# Fitting a helical minibinder to an AraC/XylS-type domain

A surface that mixes greasy patches with charged and polar groups poses a double problem. A binder has to cover the nonpolar parts closely while leaving each polar group either a partner or access to water. The largely helical site considered here belongs to an HTH araC/xylS-type domain-containing protein from Niastella, and the binder is a 64-residue miniprotein that faces it with two helices. All structures and binding outcomes here are computed, not measured.

Target sequence: MNKDEPQPEADSANVDLIRSRLNNFMLQQQPFLKPHYKLKDLAEDLQMPLHQLSAFLNKRLGMHFTDYLNQFRIKYCEDLIKNEKPGKINMKDLVAKCGFHNRNTFTTAFKKFTGKTPSDYVRNRLYM

Starting binder: PSSDLEDMIRFLKFQVRMLARNMGDWRHRRRGGRSGSRRLRRQLRRLKRELRRLMRELRQQEAQ

Predicted structure:
Amino acid sequence: MNKDEPQPEADSANVDLIRSRLNNFMLQQQPFLKPHYKLKDLAEDLQMPLHQLSAFLNKRLGMHFTDYLNQFRIKYCEDLIKNEKPGKINMKDLVAKCGFHNRNTFTTAFKKFTGKTPSDYVRNRLYM
Amino acid sequence: PSSDLEDMIRFLKFQVRMLARNMGDWRHRRRGGRSGSRRLRRQLRRLKRELRRLMRELRQQEAQ
């Protein structure tokens, strides 16, 4: 019964509603700052079946959970950089403050979502 | 920022920038083919529509 979804417009509105619910939770509660926050934790926090959340991210948003999570971490990191004096930015501090385990994972995600390495991003701040 | 609405708008703008970069990525287009590009365009359209909706809502709140 719940699998009868023939209308693209109805499906689109549902996707937007769920996306908004996910994004709002992430922005308000900032669970992405926890280094070990997993898909199962998000499912529990949203009271959503794990398989439904996983399918939504992968099929409707086209995004693996790690990428979904890291986009919030990188947006938060951008905000930290923009709000801090350029000479006081510490990379080890950024890695930890943004919920990453290590610098390599942080650098890969930062480059993926901003197009620049963290060092290049900070350097561009100095010359703007 | 004065509201949760402003935070969401800024985040959606970040997502729009990110997806637009991916659509312009030469290597992603070659590896993902036509179906990958159509998915990204659909996602980008959807995000831009939501962004416009939220910006209208923000303007209404500011008029209050």

Each design adds mutations to the incumbent, the best binder so far, and is compared with it. Mutations always refer to the binder.

## 1. Phe14Ala + Arg39Leu

Phe14Ala + Arg39Leu greatly reduces predicted binding, and the starting binder remains the incumbent. Phe14, on helix 1, lies against target Gln71, Lys75 and Glu78, whereas Arg39, on helix 2, only grazes the target. The mutant cannot be placed reliably. Losing the broad aromatic face is the likelier cause, although the two mutations are not separated.

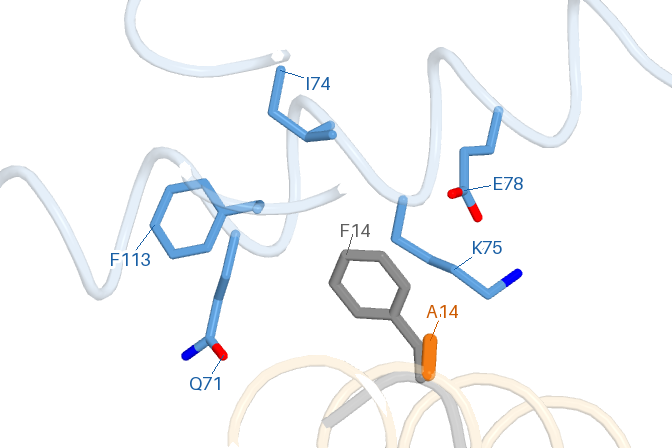
Phe14Ala overlaid on the earlier pose near target Gln71, Lys75 and Glu78, with the old side chain gray, the new one orange and target residues blue. These views use one predicted model apiece and draw its polar contacts as dashes; only those that persist from model to model count as bonds in the text.

## 2. Arg46His

Arg46His is predicted to destabilize the complex and is dropped. The arginine extends from helix 2 to rest on target Val15, and with histidine no dependable binding arrangement emerges. A shorter, mostly neutral ring may lack the reach or charge that suits this spot.

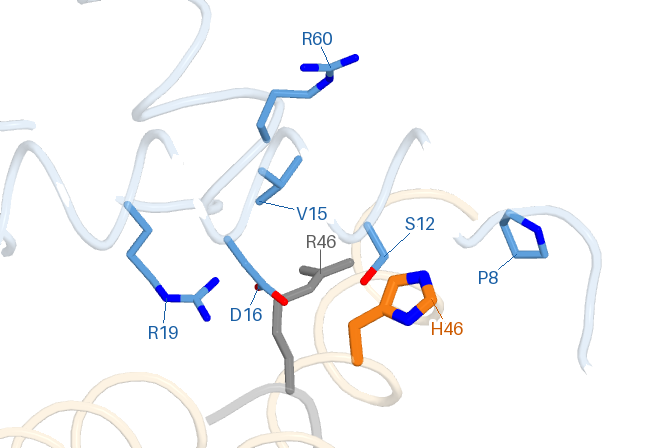
Arg46His beside target Ser12, Val15, Asp16 and Arg19.

## 3. Asp7Lys + Gln43Tyr

With Asp7Lys + Gln43Tyr, predicted binding is improved, and both mutations enter the incumbent. Binder position 7 only brushes target Leu27 before and after. On helix 2, Gln43 touches target Leu61 and hydrogen-bonds to the backbone of target Arg60; tyrosine gives up that bond but lies against both Leu61 and target Arg19. Binder Phe14 also gains contact with target Ile74. Broader packing may explain the gain, though the charge reversal at position 7 could contribute.

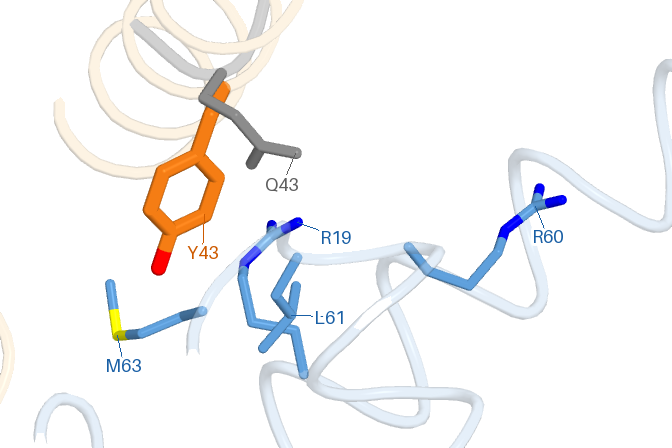
Gln43Tyr among target Arg19, Arg60, Leu61 and Met63.

## 4. Met8His + Arg46Met

Predicted binding is reduced by Met8His + Arg46Met, so design 3 stays. Met8, on helix 1, spreads over target Asn23, Asn24 and Leu27, but histidine keeps only Asn23. Methionine at position 46 merely skims target Val15, where arginine sits snugly. Elsewhere, binder Phe14 leaves target Ile74, and binder Arg21 loses a hydrogen bond to the backbone of target Phe113. Both helices seem to loosen, and either mutation could be responsible.

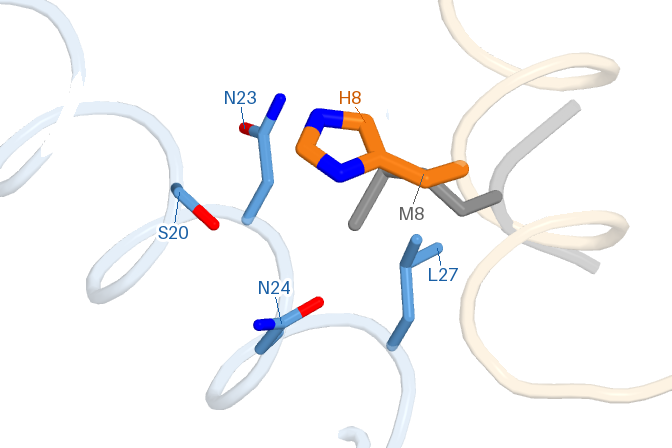
Met8His next to target Asn23, Asn24 and Leu27.

## 5. Arg17His + Arg21Asn

Arg17His + Arg21Asn is predicted to destabilize the complex severely and is rejected. In the incumbent's first helix, Arg17 forms a salt bridge with target Glu78, and Arg21 hydrogen-bonds to the backbone of target Phe113 and Thr114. The mutant's position is uncertain, but shorter side chains with little or no charge would probably struggle to keep these links.

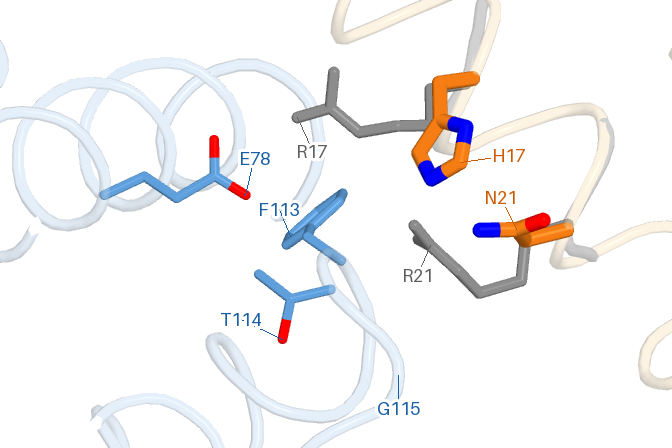
Arg17His + Arg21Asn superimposed on the earlier pose, with target Glu78, Phe113, Thr114 and Gly115.

## 6. Arg10Leu + Leu47Tyr

Predicted binding falls sharply with Arg10Leu + Leu47Tyr, and neither is kept. Binder Arg10 sits near the like-charged target Lys75, so removing its charge might seem helpful. Binder Leu47 has only glancing contact with target Arg19. Tyrosine may be too bulky there, but without a trustworthy model of the mutant complex, the contacts cannot settle the cause.

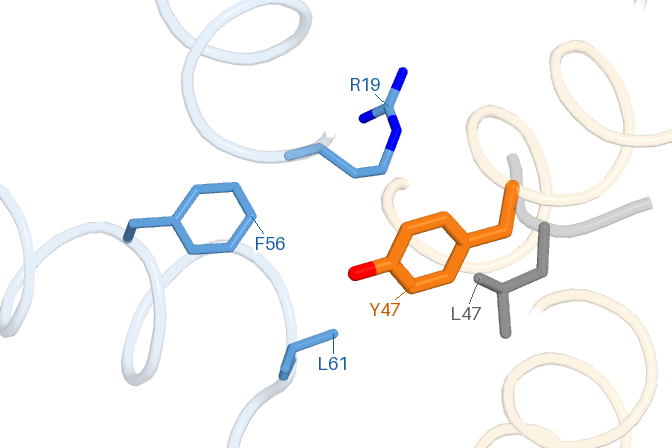
Leu47Tyr near target Arg19, Phe56 and Leu61.

## 7. Arg49Lys

Arg49Lys leaves predicted binding essentially unchanged, and the incumbent keeps arginine. This helix 2 residue just reaches target Asp16, while lysine finds no lasting partner. Exchanging one positive side chain for another apparently costs little when the contact is so marginal.

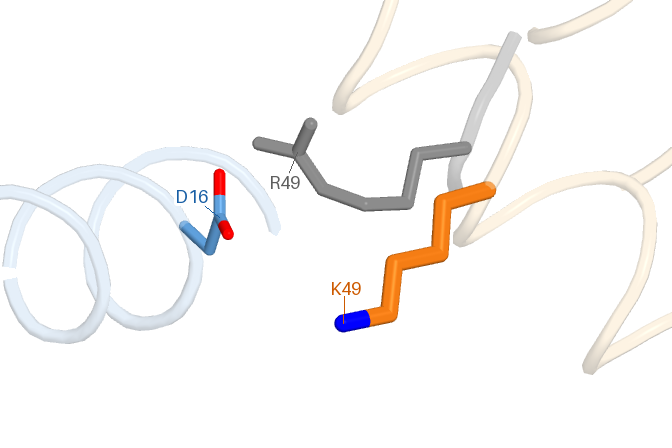
Arg49Lys opposite target Asp16.

## 8. Glu50Gln

Glu50Gln reduces predicted binding and is set aside. The glutamate on helix 2 lightly touches target Arg19 and Ser20, and glutamine hydrogen-bonds to both, so the contacts alone do not explain the loss. One possibility is that a negative charge near target Arg19 is worth more than the new bonds.

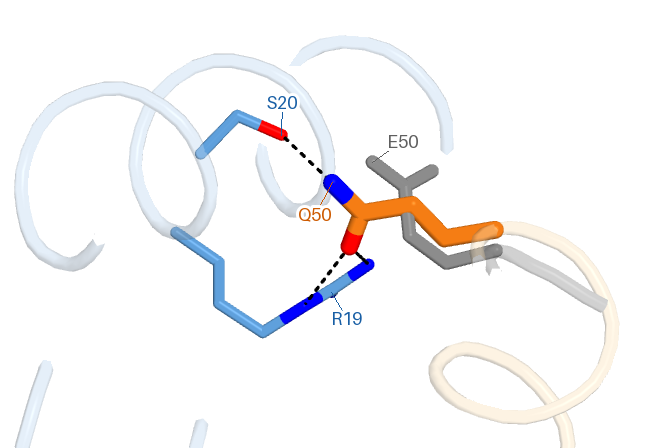
Glu50Gln alongside target Arg19 and Ser20.

## 9. Arg21Ala + Arg46Lys

The complex is predicted to be much less stable with Arg21Ala + Arg46Lys, which is discarded. No reliable placement is found for the mutant. Alanine cannot make the side-chain hydrogen bonds that Arg21 offers to the backbone of target Phe113 and Thr114. Lysine preserves the charge of Arg46 near target Val15 but lacks its flat guanidinium group. Either loss may matter.

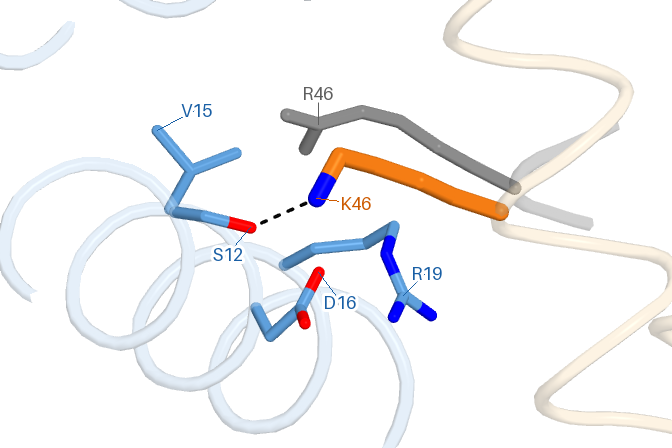
Arg46Lys with target Ser12, Val15, Asp16 and Arg19.

## 10. Gly36Gln

Predicted binding is about the same with Gly36Gln, so glycine stays. This helix 2 position has no persistent target contact until glutamine reaches target Gly62 and hydrogen-bonds to its backbone. At the rim of the interface, such a bond may only repay the cost of displacing water and ordering a flexible side chain.

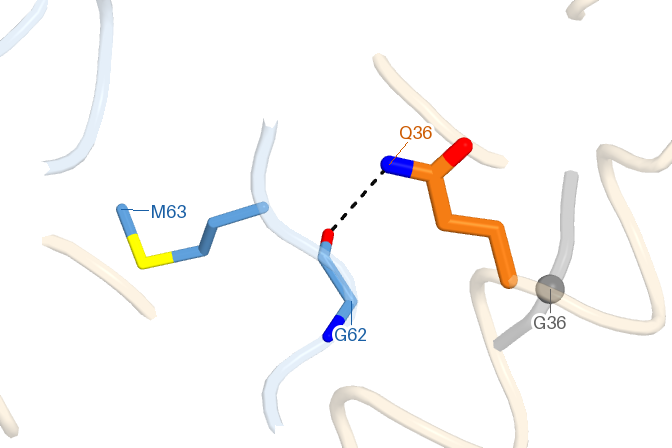
Gly36Gln near target Gly62 and Met63, with the old binder overlaid on the new pose.

## 11. Gln15Leu + Arg17Met

Gln15Leu + Arg17Met strongly reduces predicted binding and is not carried forward. Binder Gln15 hydrogen-bonds to target Gln71, and binder Arg17 pairs with target Glu78. Their nonpolar replacements can do neither, and the mutant has no well-defined bound position. Helix 1 seems to need polar partnerships as well as packing, though the share of each is unknown.

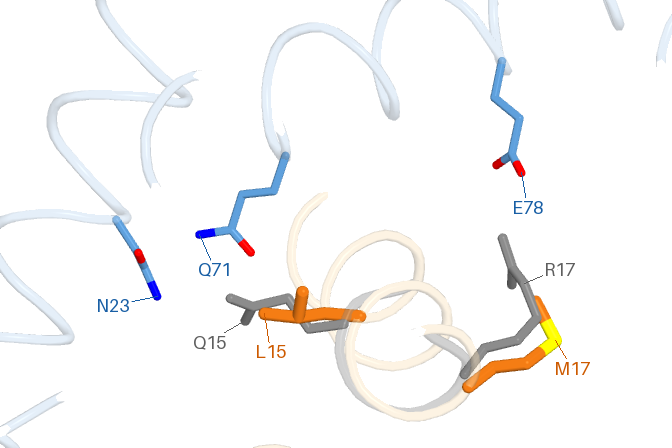
Gln15Leu + Arg17Met laid over the earlier pose, beside target Asn23, Gln71 and Glu78.

## 12. Met18Tyr + Leu47Ala

Met18Tyr + Leu47Ala is predicted to stabilize the complex, and this design becomes the incumbent. On helix 1, Met18 contacts target Phe113, while tyrosine covers target Lys112 as well. Alanine at position 47 gives up only a faint touch on target Arg19. Binder Arg49 gains a salt bridge with target Asp16, although binder Arg21 loses its bond to the backbone of target Thr114. The ring may supply a better packing surface, the smaller residue may let helix 2 settle, or both.

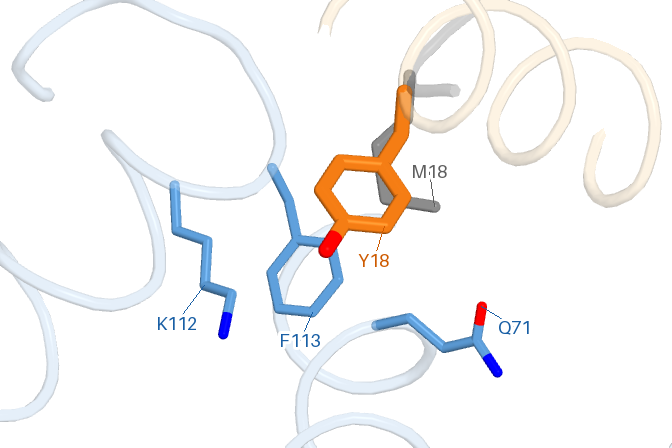
Met18Tyr near target Gln71, Lys112 and Phe113.

## 13. Tyr43His

Tyr43His improves predicted binding and joins the incumbent. In design 12, Tyr43 rests against target Leu61 and Met63. Histidine preserves that packing and adds a hydrogen bond to the Leu61 backbone. Along helix 2, binder Arg39 now engages target Asn58 and Lys59, and binder Glu50 settles against target Arg19. This single mutation suggests that a compact ring with a polar nitrogen combines the packing of tyrosine with backbone bonding like that of the original glutamine.

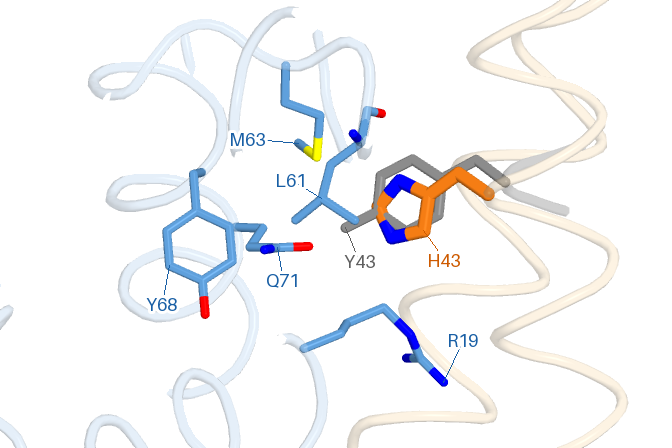
Tyr43His among target Arg19, Leu61, Met63 and Tyr68.

## 14. Trp26Asp + Arg39Asp

Trp26Asp + Arg39Asp makes no appreciable difference to predicted binding, and design 13 stands. Binder position 26 lies in a loop and has no stable target contact with either residue. Aspartate at position 39 loses arginine's bond to the backbone of target Asn58 and its contact with target Gly62, but still meets target Lys59. Those lost contacts may be dispensable, or attraction to the lysine may compensate.

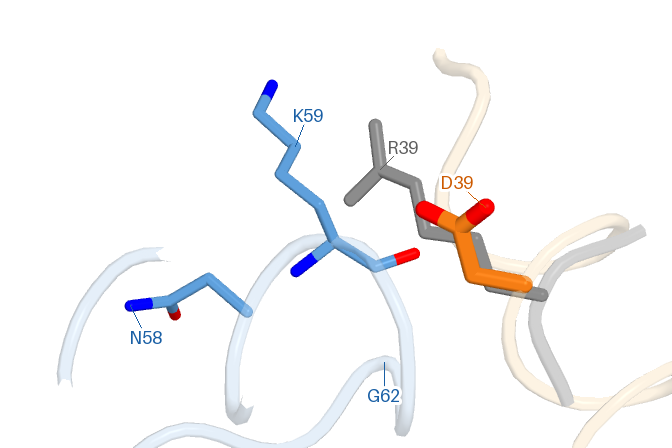
Arg39Asp beside target Asn58, Lys59 and Gly62.

## 15. Phe11Tyr + Arg39His

A large drop in predicted binding follows Phe11Tyr + Arg39His, and the pair is rejected. Phe11, on helix 1, nestles among target Leu27, Gln71, Phe72 and Lys75. Tyrosine trades Lys75 for target Asn23 and hydrogen-bonds to Gln71. His39 bonds to the backbone of target Lys59 instead of Asn58, and binder Arg46 loses its backbone hydrogen bond to target Arg19. Since position 39 tolerates aspartate, suspicion falls on the added hydroxyl at position 11, but its effect is not isolated.

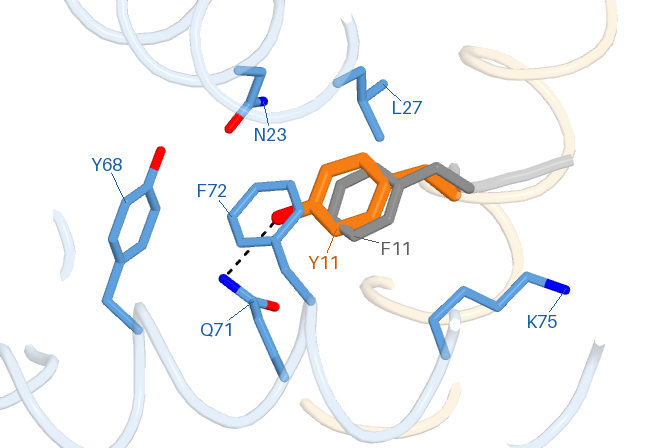
Phe11Tyr surrounded by target Asn23, Leu27, Gln71, Phe72 and Lys75.

## 16. Gln15Gly + Arg46Phe

Gln15Gly + Arg46Phe is predicted to destabilize the complex greatly, leaving the incumbent in place. By now Arg46 hydrogen-bonds to target Ser12, lies on target Val15 and forms a salt bridge with target Asp16. Phenylalanine only skirts this patch, and binder Glu50 leaves target Arg19 and sits near the like-charged Asp16. Glycine at position 15 forfeits the hydrogen bond to target Gln71 and may also weaken helix 1. Both mutations plausibly contribute.

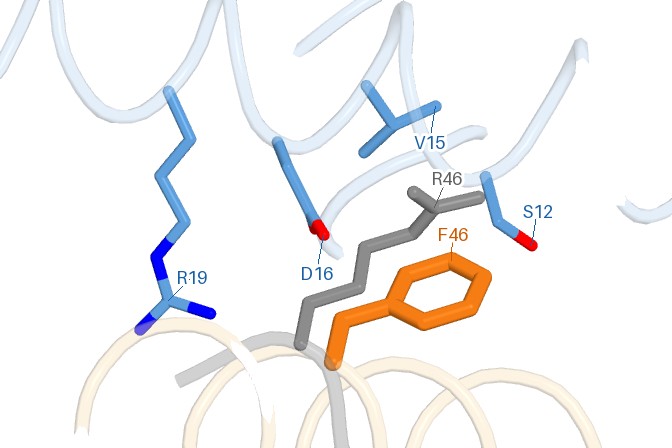
Arg46Phe facing target Ser12, Val15, Asp16 and Arg19.

## 17. Phe14His + Leu40Ile

With Phe14His + Leu40Ile, predicted binding is much reduced, and neither mutation is retained. Phe14 spans target Gln71, Ile74, Lys75, Glu78 and Phe113. Histidine hydrogen-bonds to Glu78 and the Gln71 backbone, yet keeps close packing only with Lys75. Position 40, on helix 2, goes from slight contact to none that persists. The likelier explanation is that polar bonds cannot replace nonpolar coverage at position 14.

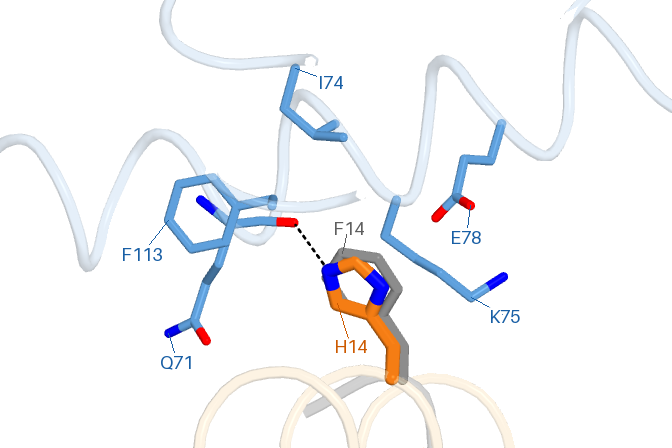
Phe14His against target Gln71, Ile74, Lys75, Glu78 and Phe113.

## 18. Arg39Tyr + Ala47Phe

Arg39Tyr + Ala47Phe cuts predicted binding steeply and is dropped. Tyr39 hydrogen-bonds to the target backbone from Arg60 to Gly62, and Phe47 presses on target Arg19, which alanine hardly reaches. However, binder His43, Arg46 and Arg49 lose links to target Met63, Arg19 and Asp16, respectively. The added bulk may shift helix 2, making new contacts at the expense of more valuable ones.

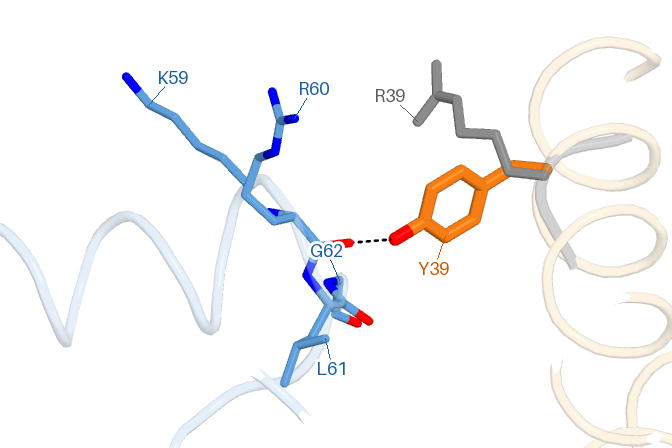
Arg39Tyr near target Lys59, Arg60, Leu61 and Gly62, with the old binder superimposed on the new pose.

## 19. Phe11Met + Phe14Tyr

Phe11Met + Phe14Tyr is predicted to be highly destabilizing, so the incumbent holds. The two phenylalanines cover the target surface from Leu27 and Phe72 across to Ile74 and Phe113. The mutant cannot be positioned with confidence, so the cause is uncertain, but removing one ring and adding a hydroxyl to the other could spoil that fit.

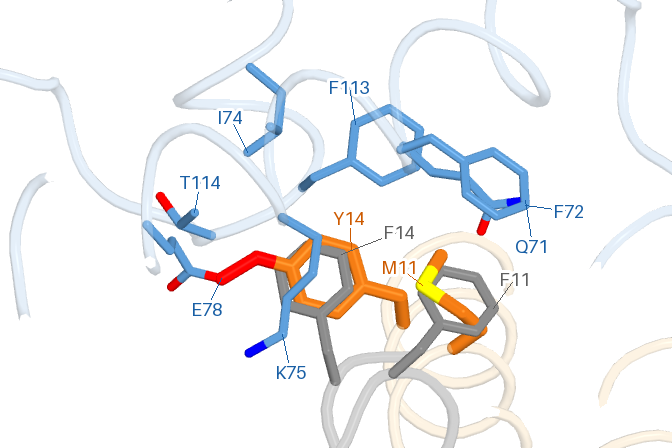
Phe11Met + Phe14Tyr with target Gln71, Phe72, Ile74, Lys75, Glu78 and Phe113.

## The resulting binder

Design 13 is the best overall, with predicted binding greatly improved over the start and a confidently modelled interface. It carries Asp7Lys + Met18Tyr + Gln43His + Leu47Ala, with position 43 reached by way of tyrosine.

Final binder: PSSDLEKMIRFLKFQVRYLARNMGDWRHRRRGGRSGSRRLRRHLRRAKRELRRLMRELRQQEAQ

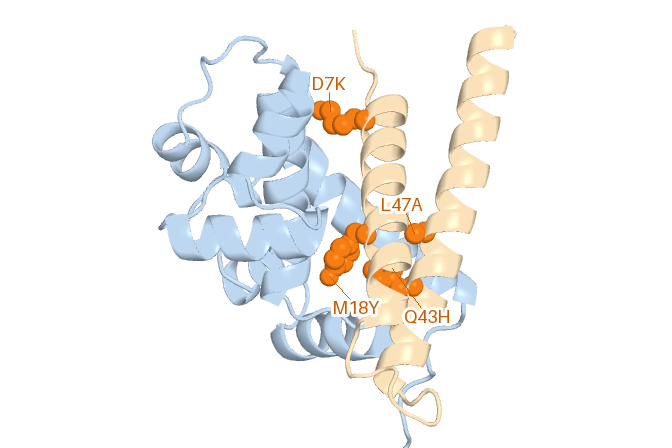
The whole final complex, with the target pale blue, the binder pale orange and side chains that differ from the start as orange spheres.

## What this target wants from a binder

On helix 1, the predictions favor a nonpolar and aromatic strip: Met8 against target Leu27, Phe11 and Phe14 on the target helix running from Gln71 to Glu78, and Tyr18 over target Lys112 and Phe113. Long polar side chains border it, with Gln15 bonding to target Gln71, Arg17 pairing with target Glu78, and Arg21 reaching the target backbone around Phe113. The evidence for these positions comes from paired mutations, so their individual weights remain inferences.

On helix 2, single mutations support histidine at 43 against target Leu61 and Met63, arginine at 46 by target Ser12, Val15 and Asp16, and glutamate at 50, which forms a salt bridge with target Arg19 in the final model. A small residue appears to suit position 47. Binder positions 26, 36, 39 and 49 each tolerate at least one substitution, although Arg49 is tested only before its salt bridge to target Asp16 forms.

The predictions argue against shrinking the two phenylalanines or making them more polar, stripping their polar neighbors, neutralizing Glu50, or placing a large ring at position 47. Extra hydrogen bonds alone do not ensure better predicted binding, and they look most useful when existing packing and charge pairing survive.